The target was the anaerobic benzoate catabolism transcriptional regulator from Hyphomicrobiales.

Target sequence: MTPLGAKIRELRAKRDVSLKEMAAALSVSSAYLSALEHGKRGKPTWFLVQRIITYFNVIWDEAEEIQRLAELSDPRITIDTAGMHPKATELANQLSIKISVLSEDSLAALLHQLRVSAAKDDV

Starting minibinder sequence: SLSPEAQEFLEELRRLIEEHKGEIKSKDDLEILFGAAYRWYMKKYGKKPSEEAKKAAREIAREELAKQ

The two are predicted to dock like this:
Amino acid sequence: MTPLGAKIRELRAKRDVSLKEMAAALSVSSAYLSALEHGKRGKPTWFLVQRIITYFNVIWDEAEEIQRLAELSDPRITIDTAGMHPKATELANQLSIKISVLSEDSLAALLHQLRVSAAKDDV
Amino acid sequence: SLSPEAQEFLEELRRLIEEHKGEIKSKDDLEILFGAAYRWYMKKYGKKPSEEAKKAAREIAREELAKQ
């Protein structure tokens, strides 16, 4: 399940919309939409994301959230740290080794710390 | 003419049309781009574009569709 996939399921449940109904409205196959939700497809195109926002008729912060989650929903990523600080290389490798055994609470704490650290250093 | 805010709305729509030019196949695709520019504007200014700005933006979309 990707961040976007979880959000789509939430929105479908709130609106009592089946996967099949949504796929038909978006002019994609049910198989494609299911694979997208479960992280078996890559990140959706920008255009598809806009269609999803329009389909659910969301605005303001919820529309922005969907766009942000879509950017964070590539289930297969490569982190190339060549030429970066040694701590960047160590961090990427430790994450690769340990991510599958971290609890949900530990993952949330790391995401929070990353967000705080990136905001502080972003000038 | 149009206010600076309205001009930014139109510029955003034109930017999206150009960036996604090869993907525009129909009026529906242009409506998606209009929606994206509209959401961008509302995020930036906390209000809807004026009716005049919306009319101008729809004319831009119509002109682009005619170029198909």

All structures and all gains or losses in binding described here were computed predictions, not measurements.

The first candidate changed binder Leu16 to Asn and Arg39 to Lys, and ranked lower than the starting design, which remained the incumbent. Leu16, on helix 1, had rested against target Trp46, while Arg39, on helix 2, had hydrogen-bonded to target Gln50 and touched Ile53. The candidate could not be placed reliably on the target. Asparagine is a poor partner for a broad aromatic surface, and lysine lacks arginine's flat hydrogen-bonding head, so either change may have been responsible.

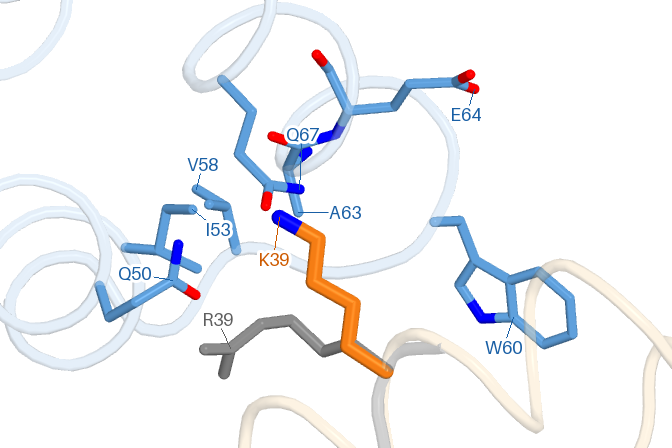
Binder Arg39 to Lys is laid onto the earlier pose near target Gln50 and Ile53, with the old side chain in gray, the new one in orange and target residues in blue. Here and below, any dashes link polar atoms that lie close in one sampled model; only those that persist from model to model count as bonds in the text.

Changing binder Tyr38 to Arg left the ranking about the same, and the change was not kept. Neither side chain at this helix 2 position made steady contact with the target. Nearby, binder Lys43 took over from Met42 in touching target Trp60, and binder Ile32 lost its contact with target Thr54, with no evident net benefit.

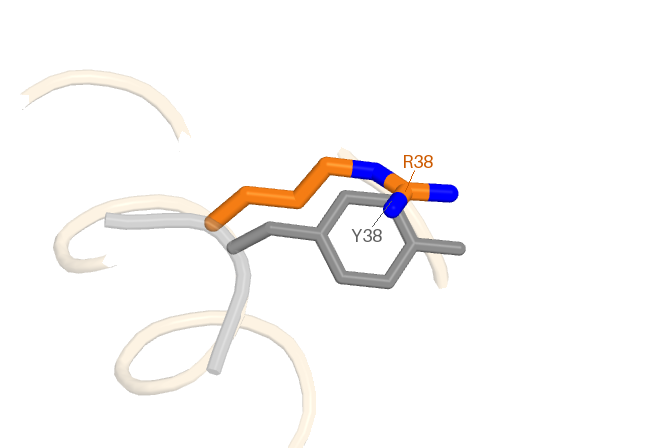
Binder Tyr38 to Arg is shown, with no target residue close enough to draw.

A candidate combining binder Leu16 to Tyr with Met42 to Arg ranked higher and became the incumbent. Both positions kept their partners, with Tyr16 against target Trp46 and Arg42, on helix 2, against target Trp60. Tyrosine offers an aromatic face to a tryptophan, and arginine can form a cation–π interaction with one, so either could have improved an existing contact. The gain came despite lost packing between binder His20 and target Phe47, and between binder Lys43 and target Glu64.

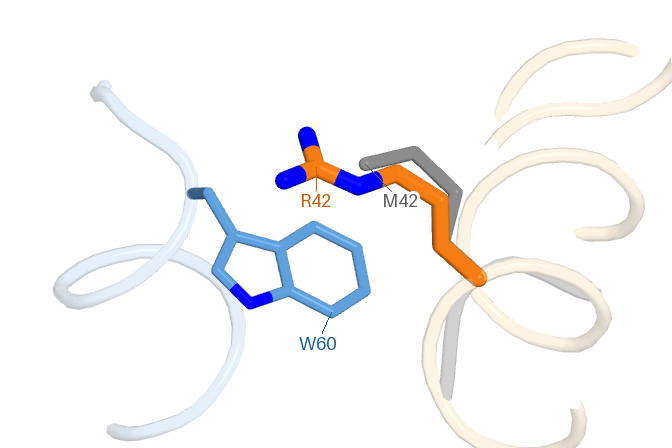
Binder Met42 to Arg is shown beside target Trp60, with the old binder laid onto the new pose.

With binder Gly35 changed to Gln, the design ranked roughly level with the incumbent and was set aside. Glutamine generally suits a helix better than glycine, but neither engaged the target consistently from this point on helix 2. Binder Lys43 regained its packing against target Glu64 without lifting the rank.

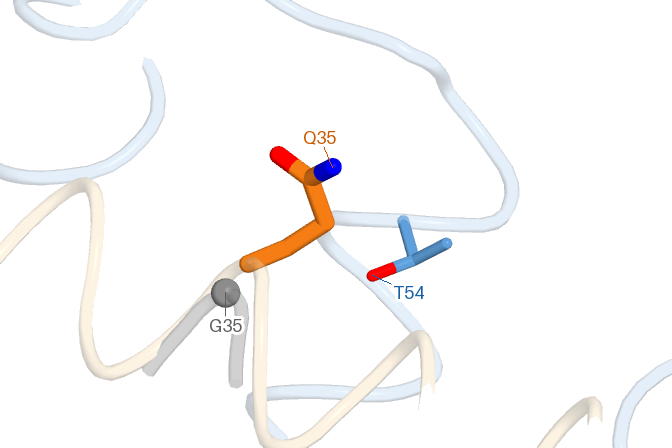
Binder Gly35 to Gln is shown with target Thr54.

The change of binder Asp29 to Phe ranked far lower. In the incumbent, this helix 2 aspartate lay against target Phe47, and in the starting design it had also formed a salt bridge with target Arg51. With phenylalanine there, no dependable binding arrangement emerged. The ring may have been too bulky for the space, or a negative charge may have been useful near the target's arginine.

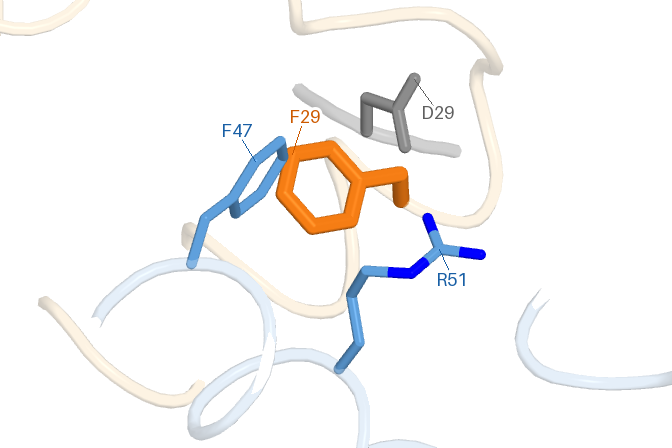
Binder Asp29 to Phe is laid onto the earlier pose beside target Phe47 and Arg51.

Changing binder Glu31 to Leu gave a candidate that ranked lower. This helix 2 position had no stable contact with the target before or after, and binder Lys43 gained packing against target Glu64, so the contacts did not explain the drop. One possible cost was exposing a hydrophobic side chain with no partner to bury it.

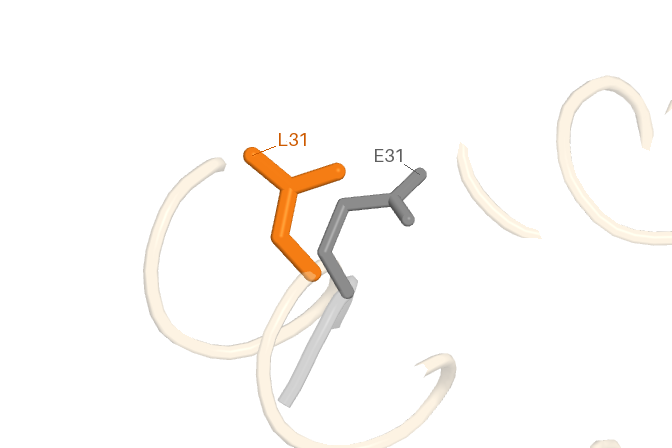
Binder Glu31 to Leu is shown, with no target residue within drawing range.

Binder Tyr16 to Glu, together with Glu23 to Asp, ranked far lower. These helix 1 residues had touched target Trp46 and Phe47, respectively, and the candidate's position on the target was uncertain. Glutamate put a charge where an aromatic ring had been, while the shorter aspartate may have fallen short of target Phe47. The two effects could not be separated.

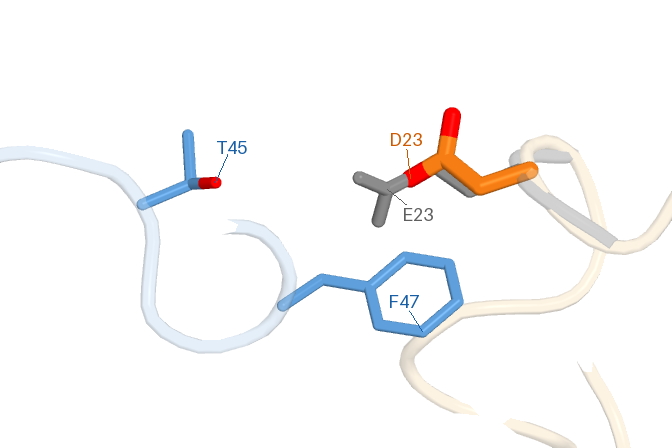
Binder Glu23 to Asp is laid onto the earlier pose near target Thr45 and Phe47.

When binder Leu33 was changed to Ser and Arg42 to Met, the design ranked far below the incumbent. Leu33, on helix 2, had nestled against target Trp46 and Phe47, and Arg42 against target Trp60, but the candidate yielded no convincing complex. Methionine at position 42 had been compatible with the starting interface, which made the loss of leucine's hydrophobic bulk the likelier cause, although it was not tested alone.

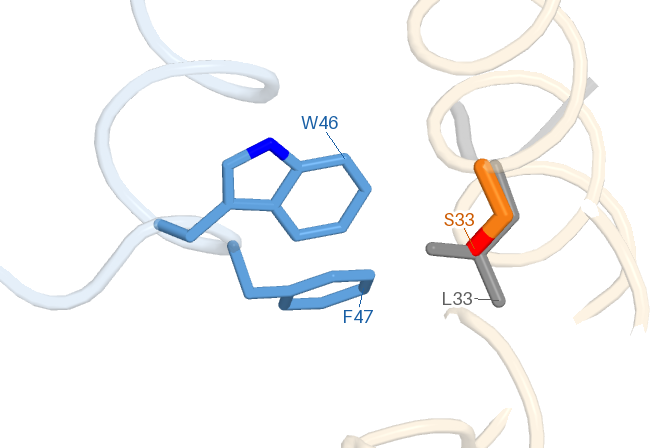
Binder Leu33 to Ser is shown with target Trp46 and Phe47.

The pairing of binder Tyr16 to Ile with Arg42 to Val ranked lower. The new residues still reached target Trp46 and Trp60, respectively, and contacts appeared between binder His20 and target Phe47 and between binder Tyr38 and target Trp60. The nature of the contacts may have mattered more than their presence. Isoleucine and valine offer no flat face to a tryptophan, and their branching close to the backbone can be awkward in a helix.

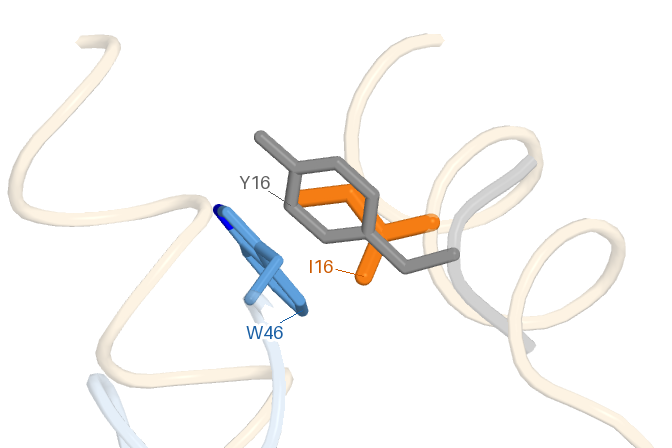
Binder Tyr16 to Ile is shown against target Trp46.

Binder Tyr38 to Arg, now made in the design carrying Tyr16 and Arg42, ranked higher and was carried forward as the new incumbent. Position 38 again lacked a steady target partner with either side chain, so direct contacts offered no explanation. Because the same change had been neutral in the starting design, its value may have depended on the surrounding sequence.

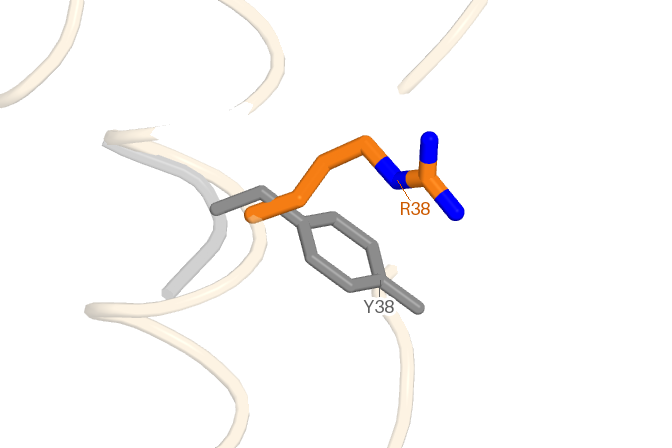
Binder Tyr38 to Arg is shown, with no target residue near enough to appear.

A candidate with binder Tyr16 changed to Glu and Arg39 to Lys ranked far lower. Tyr16 had lain against target Trp46, and Arg39 had engaged target Gln50 and Ile53; without them, no trustworthy placement was found. As in the first candidate, a smaller polar residue at position 16 accompanied lysine at position 39, so the loss could have reflected poorer packing, altered hydrogen bonding or both.

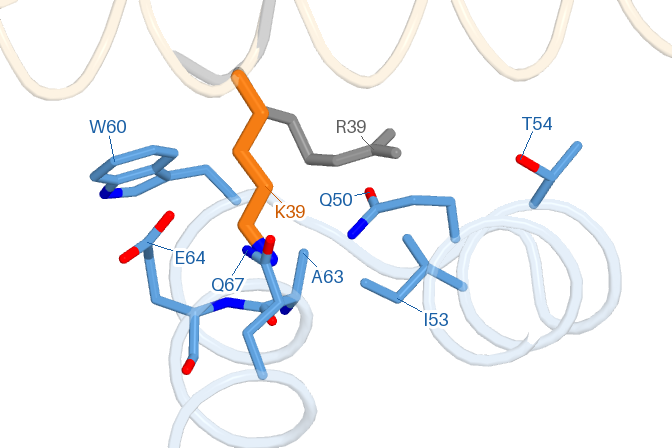
Binder Arg39 to Lys is laid onto the earlier pose among target residues including Gln50, Ile53 and Trp60.

Changing binder Ala36 to Gly and Lys43 to Met sent the design far lower in rank. On helix 2, Ala36 had fitted against target Trp46 and Gln50, while Lys43 had touched target Trp60 and formed a salt bridge with Glu64. The candidate had no well-defined bound position. Glycine removes a packing methyl group and tends to loosen a helix, and methionine cannot form a salt bridge, so both changes were plausible causes.

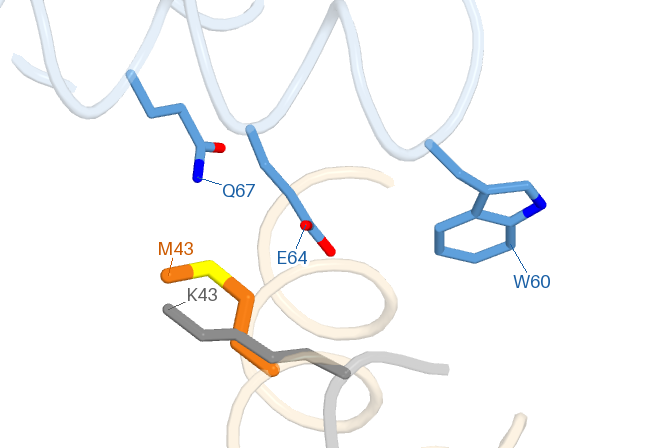
Binder Lys43 to Met is shown with target Trp60, Glu64 and Gln67.

Binder Ile32 to Ser combined with Arg39 to Trp ranked far lower. From helix 2, Ile32 had contacted target Phe47, Gln50, Arg51 and Thr54, close to where binder Arg39 hydrogen-bonded to target Gln50. No reliable interface was predicted for the candidate. Serine probably left that surface poorly covered, and a rigid tryptophan may have been unable to reproduce arginine's hydrogen bond.

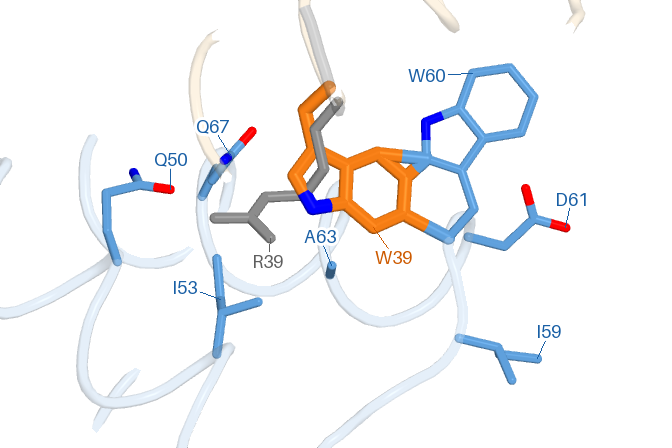
Binder Arg39 to Trp is shown among target residues including Gln50, Ile53 and Trp60.

The single change of binder Ile32 to Ala ranked far lower. The isoleucine's packing against target Phe47, Gln50, Arg51 and Thr54 gave way to a complex too uncertain to interpret. With nothing else altered, the result suggested that the incumbent relied on hydrophobic bulk over this patch, which a methyl group alone could not supply.

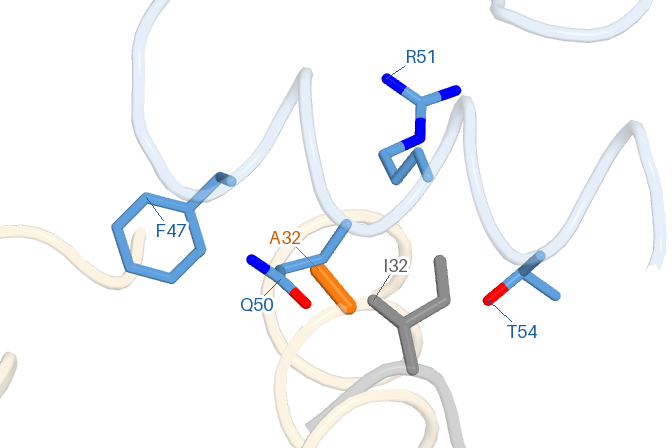
Binder Ile32 to Ala is shown with target Phe47, Gln50, Arg51 and Thr54.

Changing binder Lys25 to Arg made no appreciable difference to the rank, and the incumbent was retained. The exchange preserved a positive charge in a loop where neither residue held a lasting contact with the target, consistent with the neutral result.

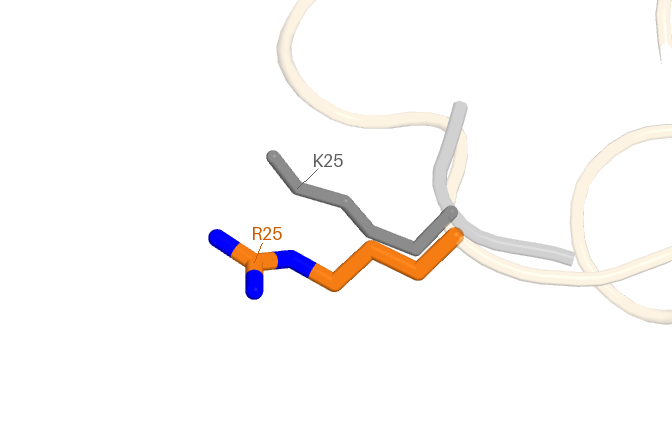
Binder Lys25 to Arg is shown, with the target too distant to draw.

The candidate carrying binder Arg39 to Met and Lys43 to Glu ranked far lower. Arg39 had met target Gln50 and Ile53, and Lys43 had met target Trp60 and Glu64, whereas the candidate could not be positioned with confidence. Methionine could not donate arginine's hydrogen bond, and glutamate would have set a like charge opposite target Glu64. Either might have disrupted the interface.

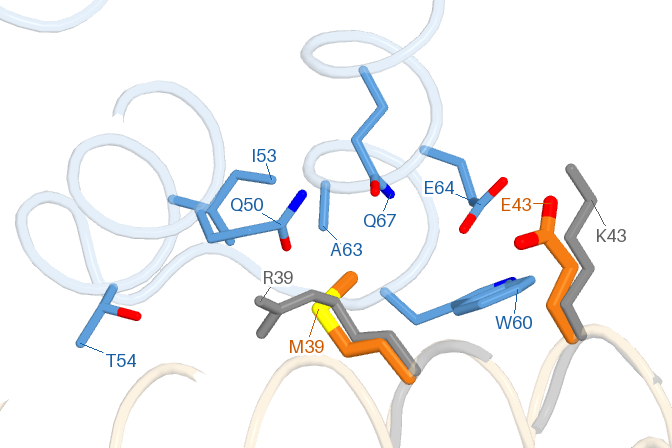
Binder Arg39 to Met and Lys43 to Glu are laid onto the earlier pose near target Gln50, Ile53, Trp60 and Glu64.

Binder Asp28 to Phe, made together with Ile32 to Ala, ranked far higher and became the incumbent. Asp28, on helix 2, had made no steady contact, but Phe28 reached target Leu26, Arg51, Thr54 and Tyr55, whose nonpolar and aromatic surfaces suit a phenyl ring. Ala32 kept contact with target Gln50 and Arg51 while giving up Phe47 and Thr54, and binder Lys43 no longer touched target Trp60. Since alanine alone had ranked far lower, the phenylalanine appeared to more than replace the missing bulk. Alanine, one helical turn away, may also have made room for the ring, but Phe28 was never tested beside Ile32.

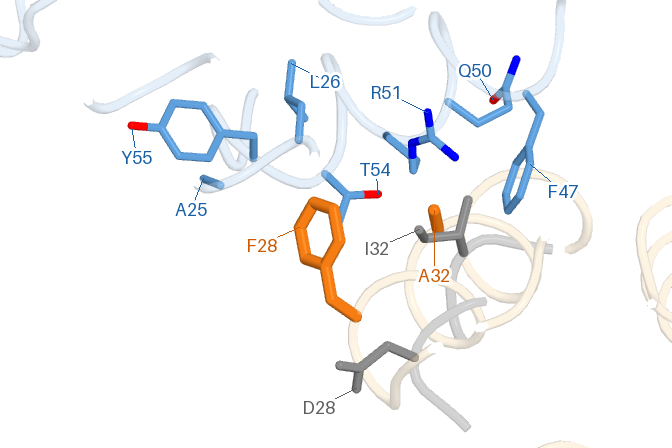
Binder Asp28 to Phe and Ile32 to Ala are shown with target residues including Leu26, Gln50, Arg51, Thr54 and Tyr55.

This candidate was the best overall and ranked far higher than the starting design, with a confidently predicted interface. It carried the binder changes Leu16 to Tyr, Asp28 to Phe, Ile32 to Ala, Tyr38 to Arg and Met42 to Arg.

Final sequence: SLSPEAQEFLEELRRYIEEHKGEIKSKFDLEALFGAARRWYRKKYGKKPSEEAKKAAREIAREELAKQ

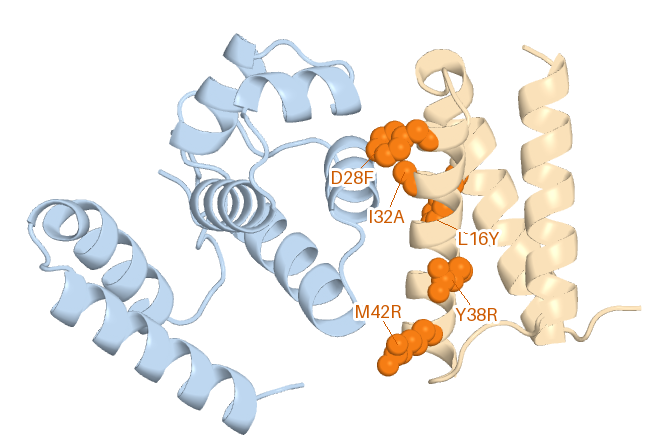
The whole final complex is shown with the target in pale blue, the binder in pale orange and the side chains that differ from the start as orange spheres.

Taken together, the predictions favored a binder that covered the target's aromatic residues. Around target Trp46 and Phe47, they favored an aromatic residue at binder position 16, a hydrophobic leucine at 33 and a compact alanine at 36, flanked by binder His20, Glu23 and Asp29. The surface around target Arg51 and Thr54 called for hydrophobic bulk, best supplied by binder Phe28 paired with a small Ala32, which extended the interface to target Leu26 and Tyr55. Arginine was favored at binder position 39, where it hydrogen-bonded to target Gln50 and lay against Ile53 and Trp60, and at binder position 42, also against target Trp60. Binder Arg38 helped without steady contact once Tyr16 and Arg42 were present.

The predictions disfavored phenylalanine at binder position 29, leucine at 31, and shrinking position 32 without adding bulk nearby. They also went against designs with asparagine or glutamate at 16, isoleucine at 16 with valine at 42, serine at 33, glycine at 36, any tested replacement of Arg39, or loss of the positive charge at 43, although each of these was seen only in paired changes.